The target is a DUF4467 domain-containing protein from Rossellomorea marisflavi.

Target sequence: MKRRWMFLIVIMVLLLSGCQRSAERKKAQYDPAIKQVLALEKDRIAGEFRLKREDTGIVVYGKGQYISLFFEPEPDVSAEALYQRNEQGSYDYIPEEERYDIFDRDEKVFEKDDYIEKLGIK

Starting antibody Fv, numbered sequentially along each chain: VH: QVQLQESGAGLVKPSETLSLTCGVAGGFIYFSDLSWIRQPPGKGLEWIGEINQDGKPIYNPSLKSRVTISVDTSKSQFSLKLSSVTAADTAVYYCARRELLSFSSYAFAYWGQGTLVTVSS VL: DIQMTQSPSILSASVGDRVTITCRASQSIRRYLAWYQQKPGKAPTLVIYDASTLLSGVPSRFSGTESGTEFTLTISSLQPDDFATYYCQQYRRPHPTFGQGTKLEIK

Co-folded model of the target and the binder:
């Protein structure tokens, strides 16, 4: 009983350590793109809400092809923004009405995230 | 809490313009997908149109030629105008807000109480 | 436009029954399907989103399924509070559309 419980704890600690190193590498990989998208979103919302990275859900798809932002401008009000990498390596905001065609076209890209930061919003 | 309250004239003459206002409390109107939805007595729900979170009006194609939806952010008000009304436009009119419930998934989680508008001579 | 067809239009049932309401989309809407409950004189209330996910606070006797373009709402053991009209609604396109409704009546 005690040895099996300790074995399970050791396995869990090793898995967590491996996940932390992978997440740290992906954070470093995507940090420049995420900073750019956050700056673009701050400019787009023009002070209607003070966007802070620590309070923002961030999902990267397709090795940076798409970045989604999730934030809560007011209690019980959730908002989303989608950005797409352009040919210059910068990001463009995708208006809400255009997203459905993008989701249809790039369905497989959106099936799996590459990197998540502070998802779960609440 | 997000709260929605419809107001406006409950009786409108044929050929005139139906005009309703929705008061929005408990949220920034800029980040809201706000819709007008109607229900004729004893019938189902019909989406009229919306102002999306980008401030763009989008209308039901069947009503587009007669509908104007607008927002006044300084008053937190969301408005509907429906021109050239007939008896077929008699309905309970709701304002409703889409809520982001999961990744790009929006359903109408918040509804006003509804207001009956009758089109009659 | 995406048309949503509900069946049946009226469903008579007794407390304790298992009931199923069906909604069919005229084209693919993936998981972007909601179910609403409406009591007489009241606004609709959201029950299920993403075809099968219960809104927080909705009793677990409610469930939703998806198979291609067919969607179901099932109440596993009908309670007195469940007699109402139910609407499906698709939100895959910027033009949301509703089914015509299913009135669930006491037998």
């Amino acid at each position: 009983m005690k040895r099996r419980w300790m074995f399970l704890i050791v396995i869990m600690v090793l898995l967590l350590s491996g996940c932390q190193r992978s997440a740290e590498r992906k954070k470093a990989q995507y940090d420049p793109a995420i900073k750019q998208v956050l700056a673009l979103e701050k400019d787009r919302i023009a002070g209607e809400f003070r966007l802070k990275r620590e309070d923002t859900g961030i999902v990267v798809y397709g090795k940076g092809q798409y970045i989604s932002l999730f934030f809560e401008p007011e209690p019980d009000v959730s908002a989303e923004a989608l950005y797409q990498r352009n040919e210059q390596g910068s990001y463009d905001y995708i208006p809400e009405e255009e997203r459905y065609d993008i989701f249809d076209r790039d369905e497989k890209v959106f099936e799996k995230d590459d990197y998540i930061e502070k998802l779960g919003i609440k | 809490q997000v709260q929605l309250q419809e107001s406006g004239a409950g009786l409108v003459k044929p050929s005139e313009t139906l005009s309703l206002t929705c008061g929005v409390a408990g949220g920034f109107i800029y980040f809201s997908d706000l819709s007008w939805i109607r229900q004729p007595p004893g019938k189902g729900l019909e989406w009229i149109g919306e102002i999306n979170q980008d401030g763009k009006p989008i209308y039901n194609p069947s009503l587009k030629s007669r509908v104007t939806i607008s927002v006044d952010t300084s008053k937190s008000q969301f408005s509907l105008k429906l021109s050239s009304v007939t008896a077929a436009d008699t309905a309970v009119y709701y304002c409703a807000r889409r809520e982001l419930l999961s990744f790009s998934s929006y359903a109408f989680a918040y509804w006003g109480q509804g207001t009956l508008v009758t089109v009659s001579s | 436009d995406i048309q949503m067809t509900q069946s049946p239009s009226i469903l008579s049932a007794s407390v304790g029954d298992r009931v199923t309401i069906t909604c069919r989309a005229s084209q693919s809407i993936r998981r972007y399907l909601a179910w609403y409950q409406q009591k007489p004189g009241k606004a609709p209330t959201l029950v299920i989103y993403d075809a099968s996910t219960l809104l927080s606070g909705v009793p677990s006797r409610f469930s939703g399924t998806e198979s291609g373009t067919e969607f179901t709402l099932t109440i596993s053991s009908l309670q007195p509070d469940d007699f109402a009209t139910y609407y499906c609604q698709q939100y895959r396109r910027p033009h949301p559309t509703f089914g015509q409704g299913t009135k669930l009546e006491i037998k």

All structures here are modelled, and every effect on binding is a prediction drawn from them rather than a measurement.

The first candidate, heavy-chain Tyr106→Ser + light-chain Arg92→Phe, is predicted to bind far less strongly than the starting design, which remains the current lead. In the lead, Tyr106 hydrogen-bonds to target Glu80 and Arg92 forms a salt bridge with target Asp104. Serine has a much shorter reach and phenylalanine has no charge, but the candidate cannot be placed reliably on the target, so its contacts are unknown.

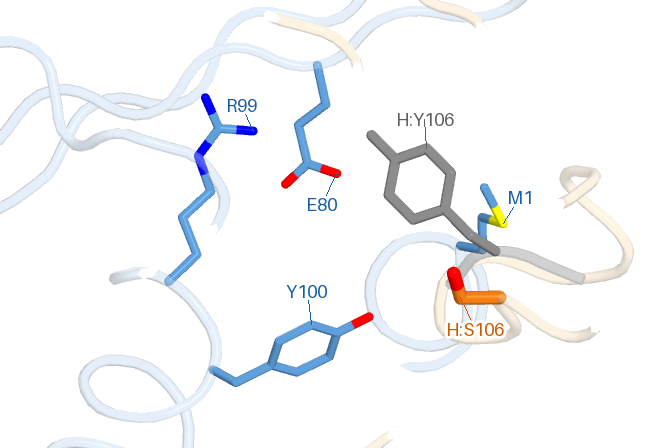
Heavy-chain Tyr106→Ser with target Glu80, Arg99 and Tyr100; close-ups show the old side chain in gray, the new one in orange and target residues in blue. These views use one predicted model apiece and draw its polar contacts as dashes; some don't hold up in repeat predictions, and the text doesn't count them.

Heavy-chain Asp33→Arg + Asn52→Phe + Arg97→Thr gives a large loss of predicted affinity. Replacing Asp33 removes a like charge near target Glu96. However, the candidate also gives up the side chains that hydrogen-bond to target Glu97 (Asn52) and the backbone of target Asp76 (Arg97). No dependable complex emerges, and any electrostatic relief is presumably outweighed by lost bonds or added bulk.

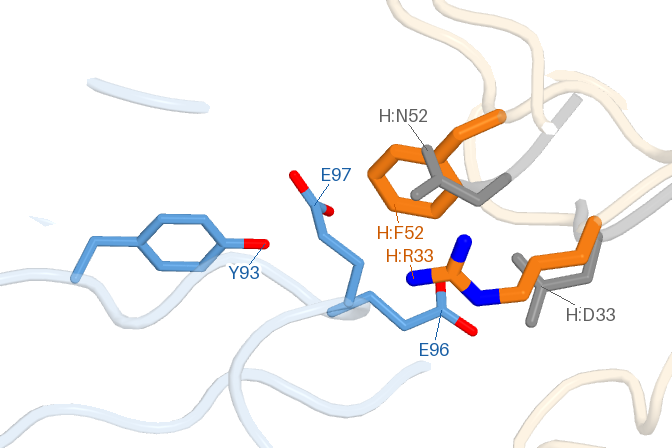
Heavy-chain Asn52→Phe + Asp33→Arg, overlaid on the lead's pose, with target Tyr93, Glu96 and Glu97.

Heavy-chain Gln53→Leu + Tyr106→Phe is computed to be strongly unfavorable. In the lead, Gln53 hydrogen-bonds to the backbone of target Glu80 and rests against target Glu96, which it also bonds through its own backbone. Neither new side chain can donate a hydrogen bond to target Glu80. The binding mode is unresolved, and the two effects cannot be separated.

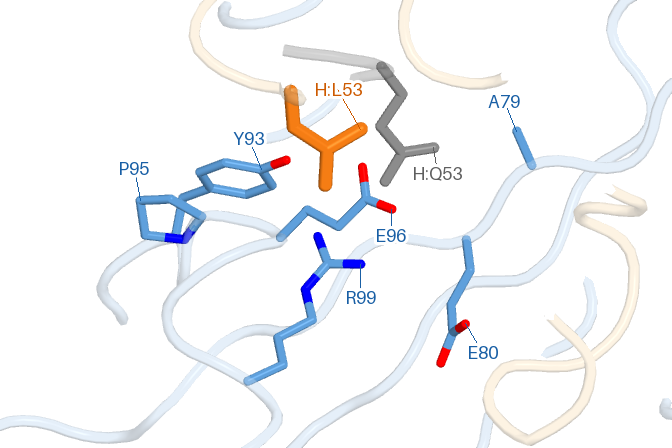
Heavy-chain Gln53→Leu, overlaid on the lead's pose, with target Ala79, Glu80 and Glu96.

Between the current lead and heavy-chain Leu100→Asn + light-chain Arg92→Leu, the better predicted binder is the lead, by far. Leu100 lies against target Phe70, Ser78, Ala79 and Glu80, a partly nonpolar patch that asparagine may suit poorly. Leucine at light-chain 92 cannot keep the salt bridge to target Asp104. Either change could explain why the model finds no convincing placement.

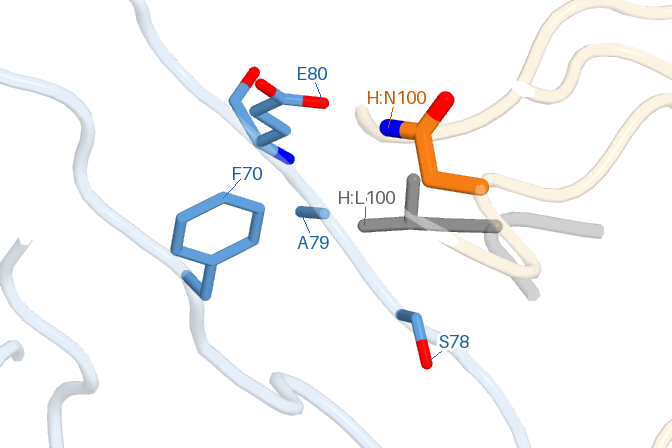
Heavy-chain Leu100→Asn with target Phe70, Ser78, Ala79 and Glu80.

The heavy-chain Gly27→Asp + Glu99→Asp candidate is expected to bind less strongly than the current lead. Both positions are peripheral: Gly27 grazes target Glu74 and Val77, and Glu99 grazes target Asp76, Val77 and Ser78. The new aspartates brush only Glu74 and Asp76, respectively, and heavy-chain Leu100 loses target Ala79. Light-chain Tyr32 gains packing with target Tyr100 and light-chain Arg92 a salt bridge to target Asp101, but extra negative charge beside an acidic loop may cost more.

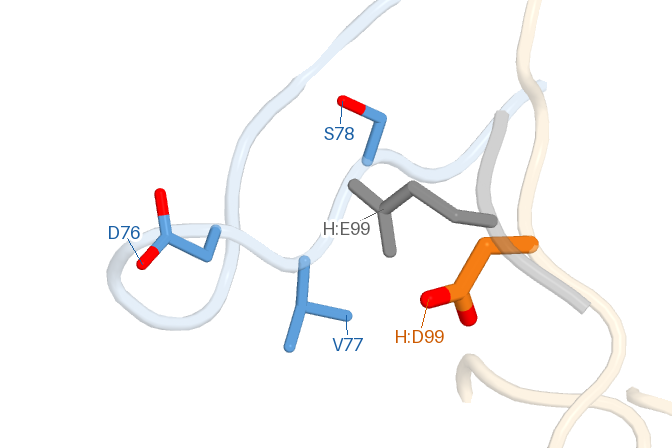
Heavy-chain Glu99→Asp with target Asp76, Val77 and Ser78.

With heavy-chain Gln53→Asp + light-chain Pro94→Leu, predicted affinity falls steeply. Aspartate would bring a negative charge to the site where Gln53 engages target Glu80 and Glu96, while leucine replaces a proline that sits against target Tyr100. Repulsion at heavy-chain 53 is plausible, although there is no trustworthy pose to confirm it.

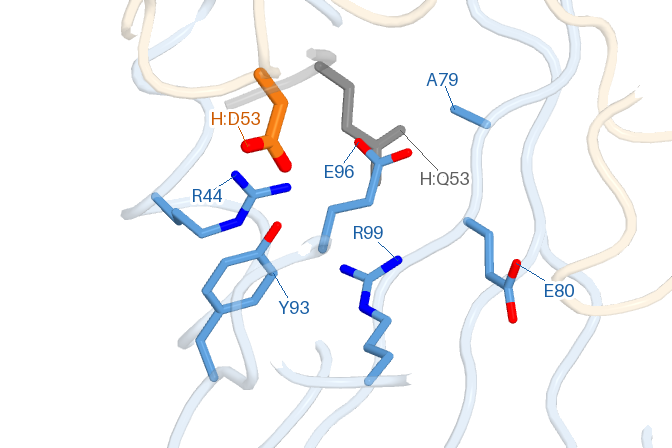
Heavy-chain Gln53→Asp, overlaid on the lead's pose, with target Glu80, Glu96 and Arg99.

The modelled effect of heavy-chain Phe31→Tyr + Asn52→Lys is highly unfavorable. Phe31 nestles among target Ile45, Glu48, Phe49, Phe71, Pro73 and Ala79, and tyrosine preserves its ring. Lysine complements the nearby acids in charge, but may be too long for the site where Asn52 bonds to target Glu97. The candidate's orientation is uncertain, so this remains an inference.

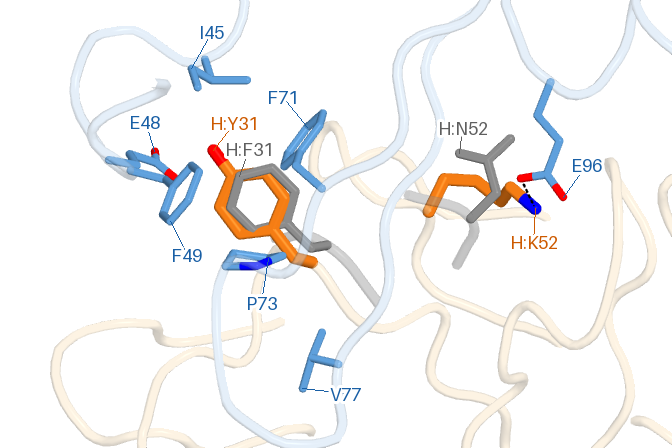
Heavy-chain Phe31→Tyr + Asn52→Lys with target Ile45, Phe49, Phe71 and Glu96.

Comparing heavy-chain Phe103→Ile + light-chain Tyr91→Leu with the current lead, neither is the clearly better predicted binder, and the lead is retained. Heavy-chain Phe103 contacts target Tyr61, Phe70, Phe103 and Phe110; isoleucine keeps Phe70 and trades the rest for target Phe7 and Leu119. Light-chain 91 only skims target Tyr100 in either form. Contacts gained elsewhere, including a backbone hydrogen bond from heavy-chain Phe28 to target Glu74, bring no net advantage. An aromatic ring appears dispensable at heavy-chain 103.

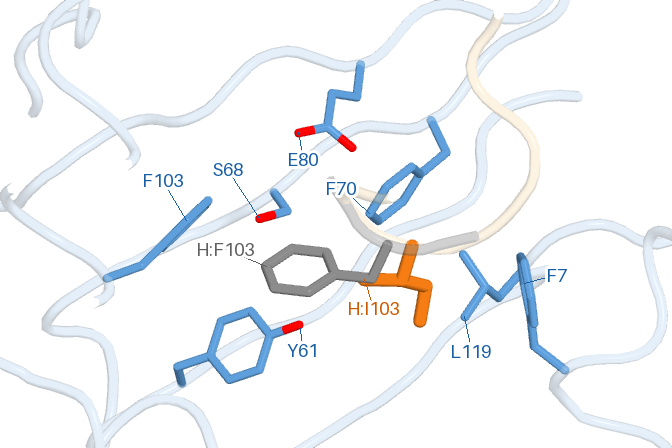
Heavy-chain Phe103→Ile with target Phe7, Tyr61, Phe70, Phe103 and Leu119.

Heavy-chain Leu100→Met + Phe103→Trp is predicted to bind less strongly than the current lead. Methionine keeps target Phe70 and Ser78 but loses Ala79 and Glu80, while tryptophan retains only Phe70 of the target's aromatic cluster. Heavy-chain Ser104 also loses its backbone hydrogen bond to target Glu80. Both replacements are hydrophobic, which suggests that shape also matters in this loop.

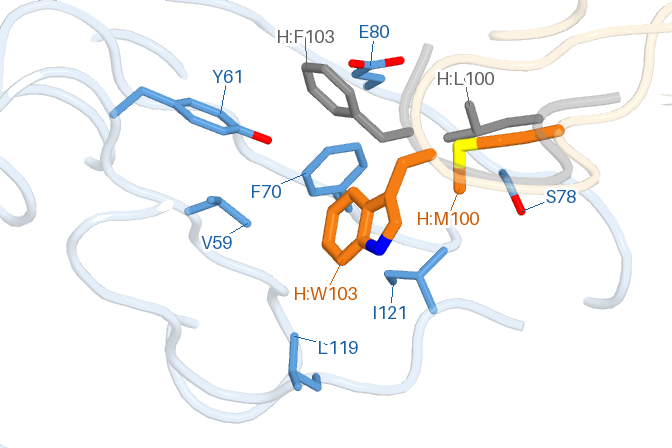
Heavy-chain Leu100→Met + Phe103→Trp with target Tyr61, Phe70, Ser78 and Glu80.

Heavy-chain Phe31→Tyr + light-chain Arg93→Lys + light-chain Pro94→Ile yields a gain in predicted affinity and becomes the current lead. Ile94 keeps target Tyr100 and also reaches target Glu97. Tyr31 gives up target Glu48 and Phe49, and Lys93 retains the salt bridge to target Asp104 but drops the one to Asp101. Elsewhere, heavy-chain Phe103 exchanges target Phe103 for Leu119. Isoleucine's broader packing may contribute, though no substitution is isolated. Since Tyr31 is tolerated here, heavy-chain Lys52 is the likelier cause of their earlier joint loss.

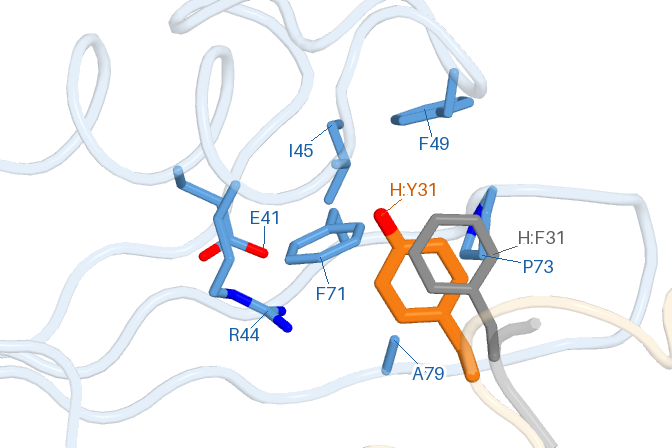
Heavy-chain Phe31→Tyr with target Ile45, Phe49, Phe71, Pro73 and Ala79.

Heavy-chain Tyr31→Phe + heavy-chain Glu99→Asn + light-chain Ile94→Gln has essentially no computed effect and is not carried forward. Phe31 regains target Glu48 and Phe49, Asn99 stays at the margin near target Ser78, and Gln94 meets target Glu97 and Tyr100 as isoleucine does. Heavy-chain Asp54 loses contact with target Pro95. The substitutions may be individually neutral or may offset one another.

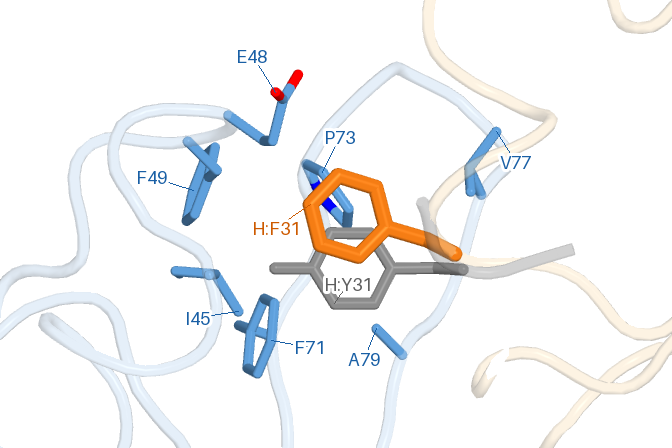
Heavy-chain Tyr31→Phe with target Ile45, Glu48, Phe49 and Phe71.

Of the current lead and heavy-chain Asn52→Ile + Phe103→Lys, the lead is much the better predicted binder. Ile52 still touches target Glu96 but cannot hydrogen-bond to Glu97. Lys103 keeps target Phe70 and exchanges packing with target Val59 and Leu119 for a hydrogen bond to Tyr61 and a salt bridge to Asp113. The antibody shifts, separating heavy-chain Tyr31 from target Phe71 and Ala79 and costing heavy-chain Gln53 its packing with target Glu96. The new polar contacts apparently cannot compensate.

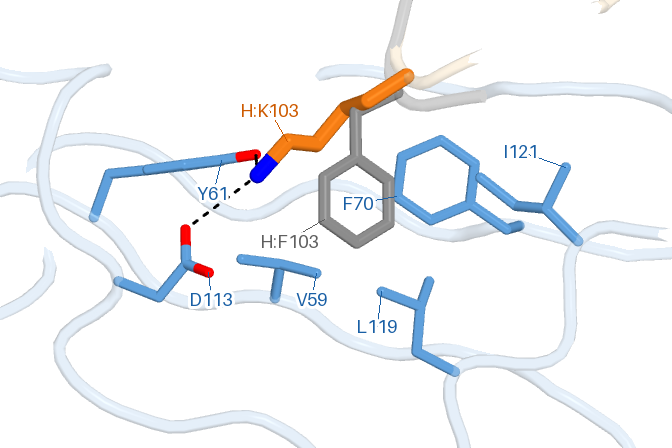
Heavy-chain Phe103→Lys with target Tyr61, Phe70, Asp113 and Leu119.

The heavy-chain Phe103→Pro + Tyr106→Asn candidate is expected to bind more strongly than the current lead and replaces it. Pro103 retains only target Phe70, and Asn106 gives up tyrosine's bond to target Glu80 without finding a stable partner. Heavy-chain Glu50 no longer lies close to target Glu96, which may ease repulsion, but the contacts do not otherwise explain the gain. The Tyr106 bond thus seems dispensable, pointing toward light-chain Arg92 and heavy-chain Gln53 in the earlier losses involving this tyrosine.

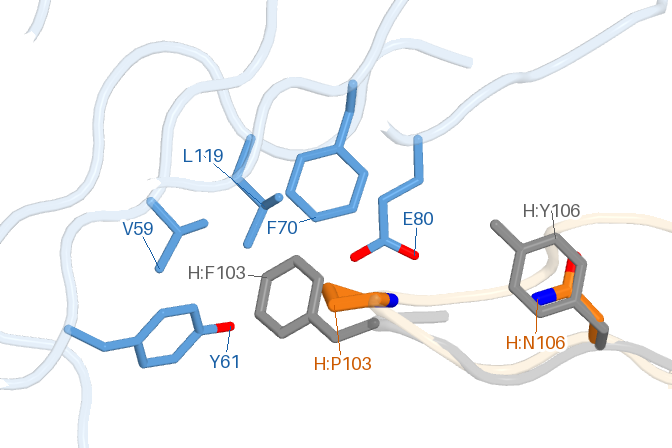
Heavy-chain Phe103→Pro + Tyr106→Asn with target Val59, Phe70, Glu80 and Leu119.

Heavy-chain Phe28→Ser + Tyr31→Phe raises predicted affinity, and both substitutions enter the lead. Position 28 switches from packing against target Glu74 to hydrogen-bonding with it through the antibody's backbone. Phe31 keeps target Phe71 and Pro73, loses Ile45, and adds Glu48, Phe49 and Ala79. The ring may sit better without its hydroxyl, but the same reversion appears in a neutral candidate, so it cannot take sole credit.

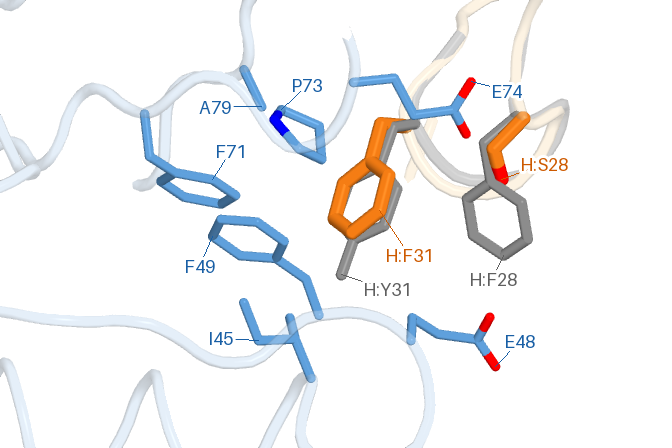
Heavy-chain Phe28→Ser + Tyr31→Phe with target Glu48, Phe49, Phe71 and Glu74.

Heavy-chain Arg97→Trp + light-chain Lys93→Pro is modelled as strongly unfavorable, leaving the lead unchanged. In this lead, Arg97 makes only glancing contact with target Val77, whereas Lys93 forms a salt bridge with target Asp104. Proline removes that charge, and either substitution could distort its loop. No credible bound arrangement is available to distinguish these causes.

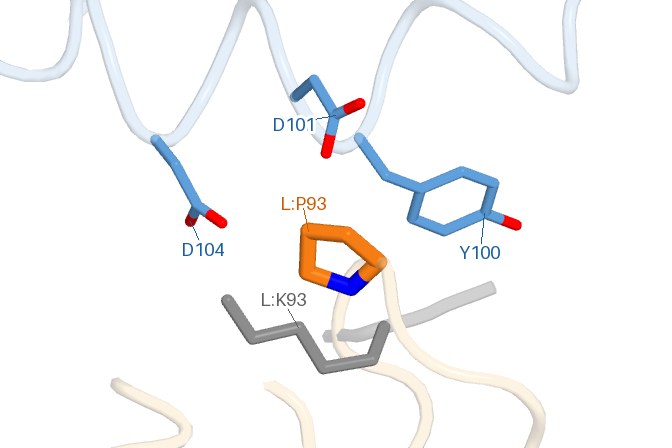
Light-chain Lys93→Pro, overlaid on the lead's pose, with target Tyr100, Asp101 and Asp104.

The best design overall carries heavy-chain Phe28→Ser + Phe103→Pro + Tyr106→Asn and light-chain Arg93→Lys + Pro94→Ile. Its interface is modelled with confidence, and it is predicted to bind far better than the starting design.

Its sequence is: VH: QVQLQESGAGLVKPSETLSLTCGVAGGSIYFSDLSWIRQPPGKGLEWIGEINQDGKPIYNPSLKSRVTISVDTSKSQFSLKLSSVTAADTAVYYCARRELLSPSSNAFAYWGQGTLVTVSS VL: DIQMTQSPSILSASVGDRVTITCRASQSIRRYLAWYQQKPGKAPTLVIYDASTLLSGVPSRFSGTESGTEFTLTISSLQPDDFATYYCQQYRKIHPTFGQGTKLEIK

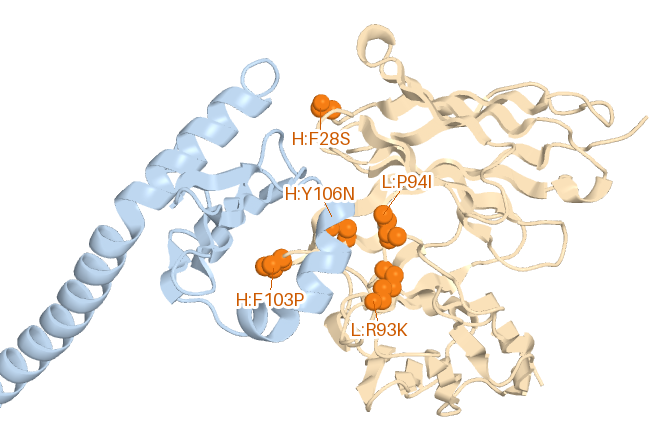
The whole complex, with the target in pale blue, the antibody in pale orange and side chains that differ from the start as orange spheres.

The predictions favor a binder that combines well-fitted nonpolar side chains with polar partners for the target's acids. On the heavy chain, this means an aromatic ring at 31 against target Phe71 and Pro73, leucine at 100 along target Ser78 to Glu80, and a nonpolar residue such as proline at 103 against target Phe70. Neutral amides appear preferable at heavy-chain 52 and 53, beside target Glu96 and Glu97. Heavy-chain Asp54 pairs with target Arg44 and heavy-chain Ser104 bonds to target Glu80, although neither is varied. Small polar residues suffice at heavy-chain 28 and 106.

On the light chain, the predictions favor positive charges at 92 and 93 facing target Asp104, accompanied by the unvaried Arg30 facing target Glu107, and a residue such as isoleucine at 94 that spans target Glu97 and Tyr100.

They disfavor candidates that remove the charge at light-chain 92 or 93, replace heavy-chain Asn52, Gln53, Arg97 or Leu100, add acids beside the target's own, or put lysine or tryptophan at heavy-chain 103. Because every candidate combines substitutions, each of these preferences is an inference.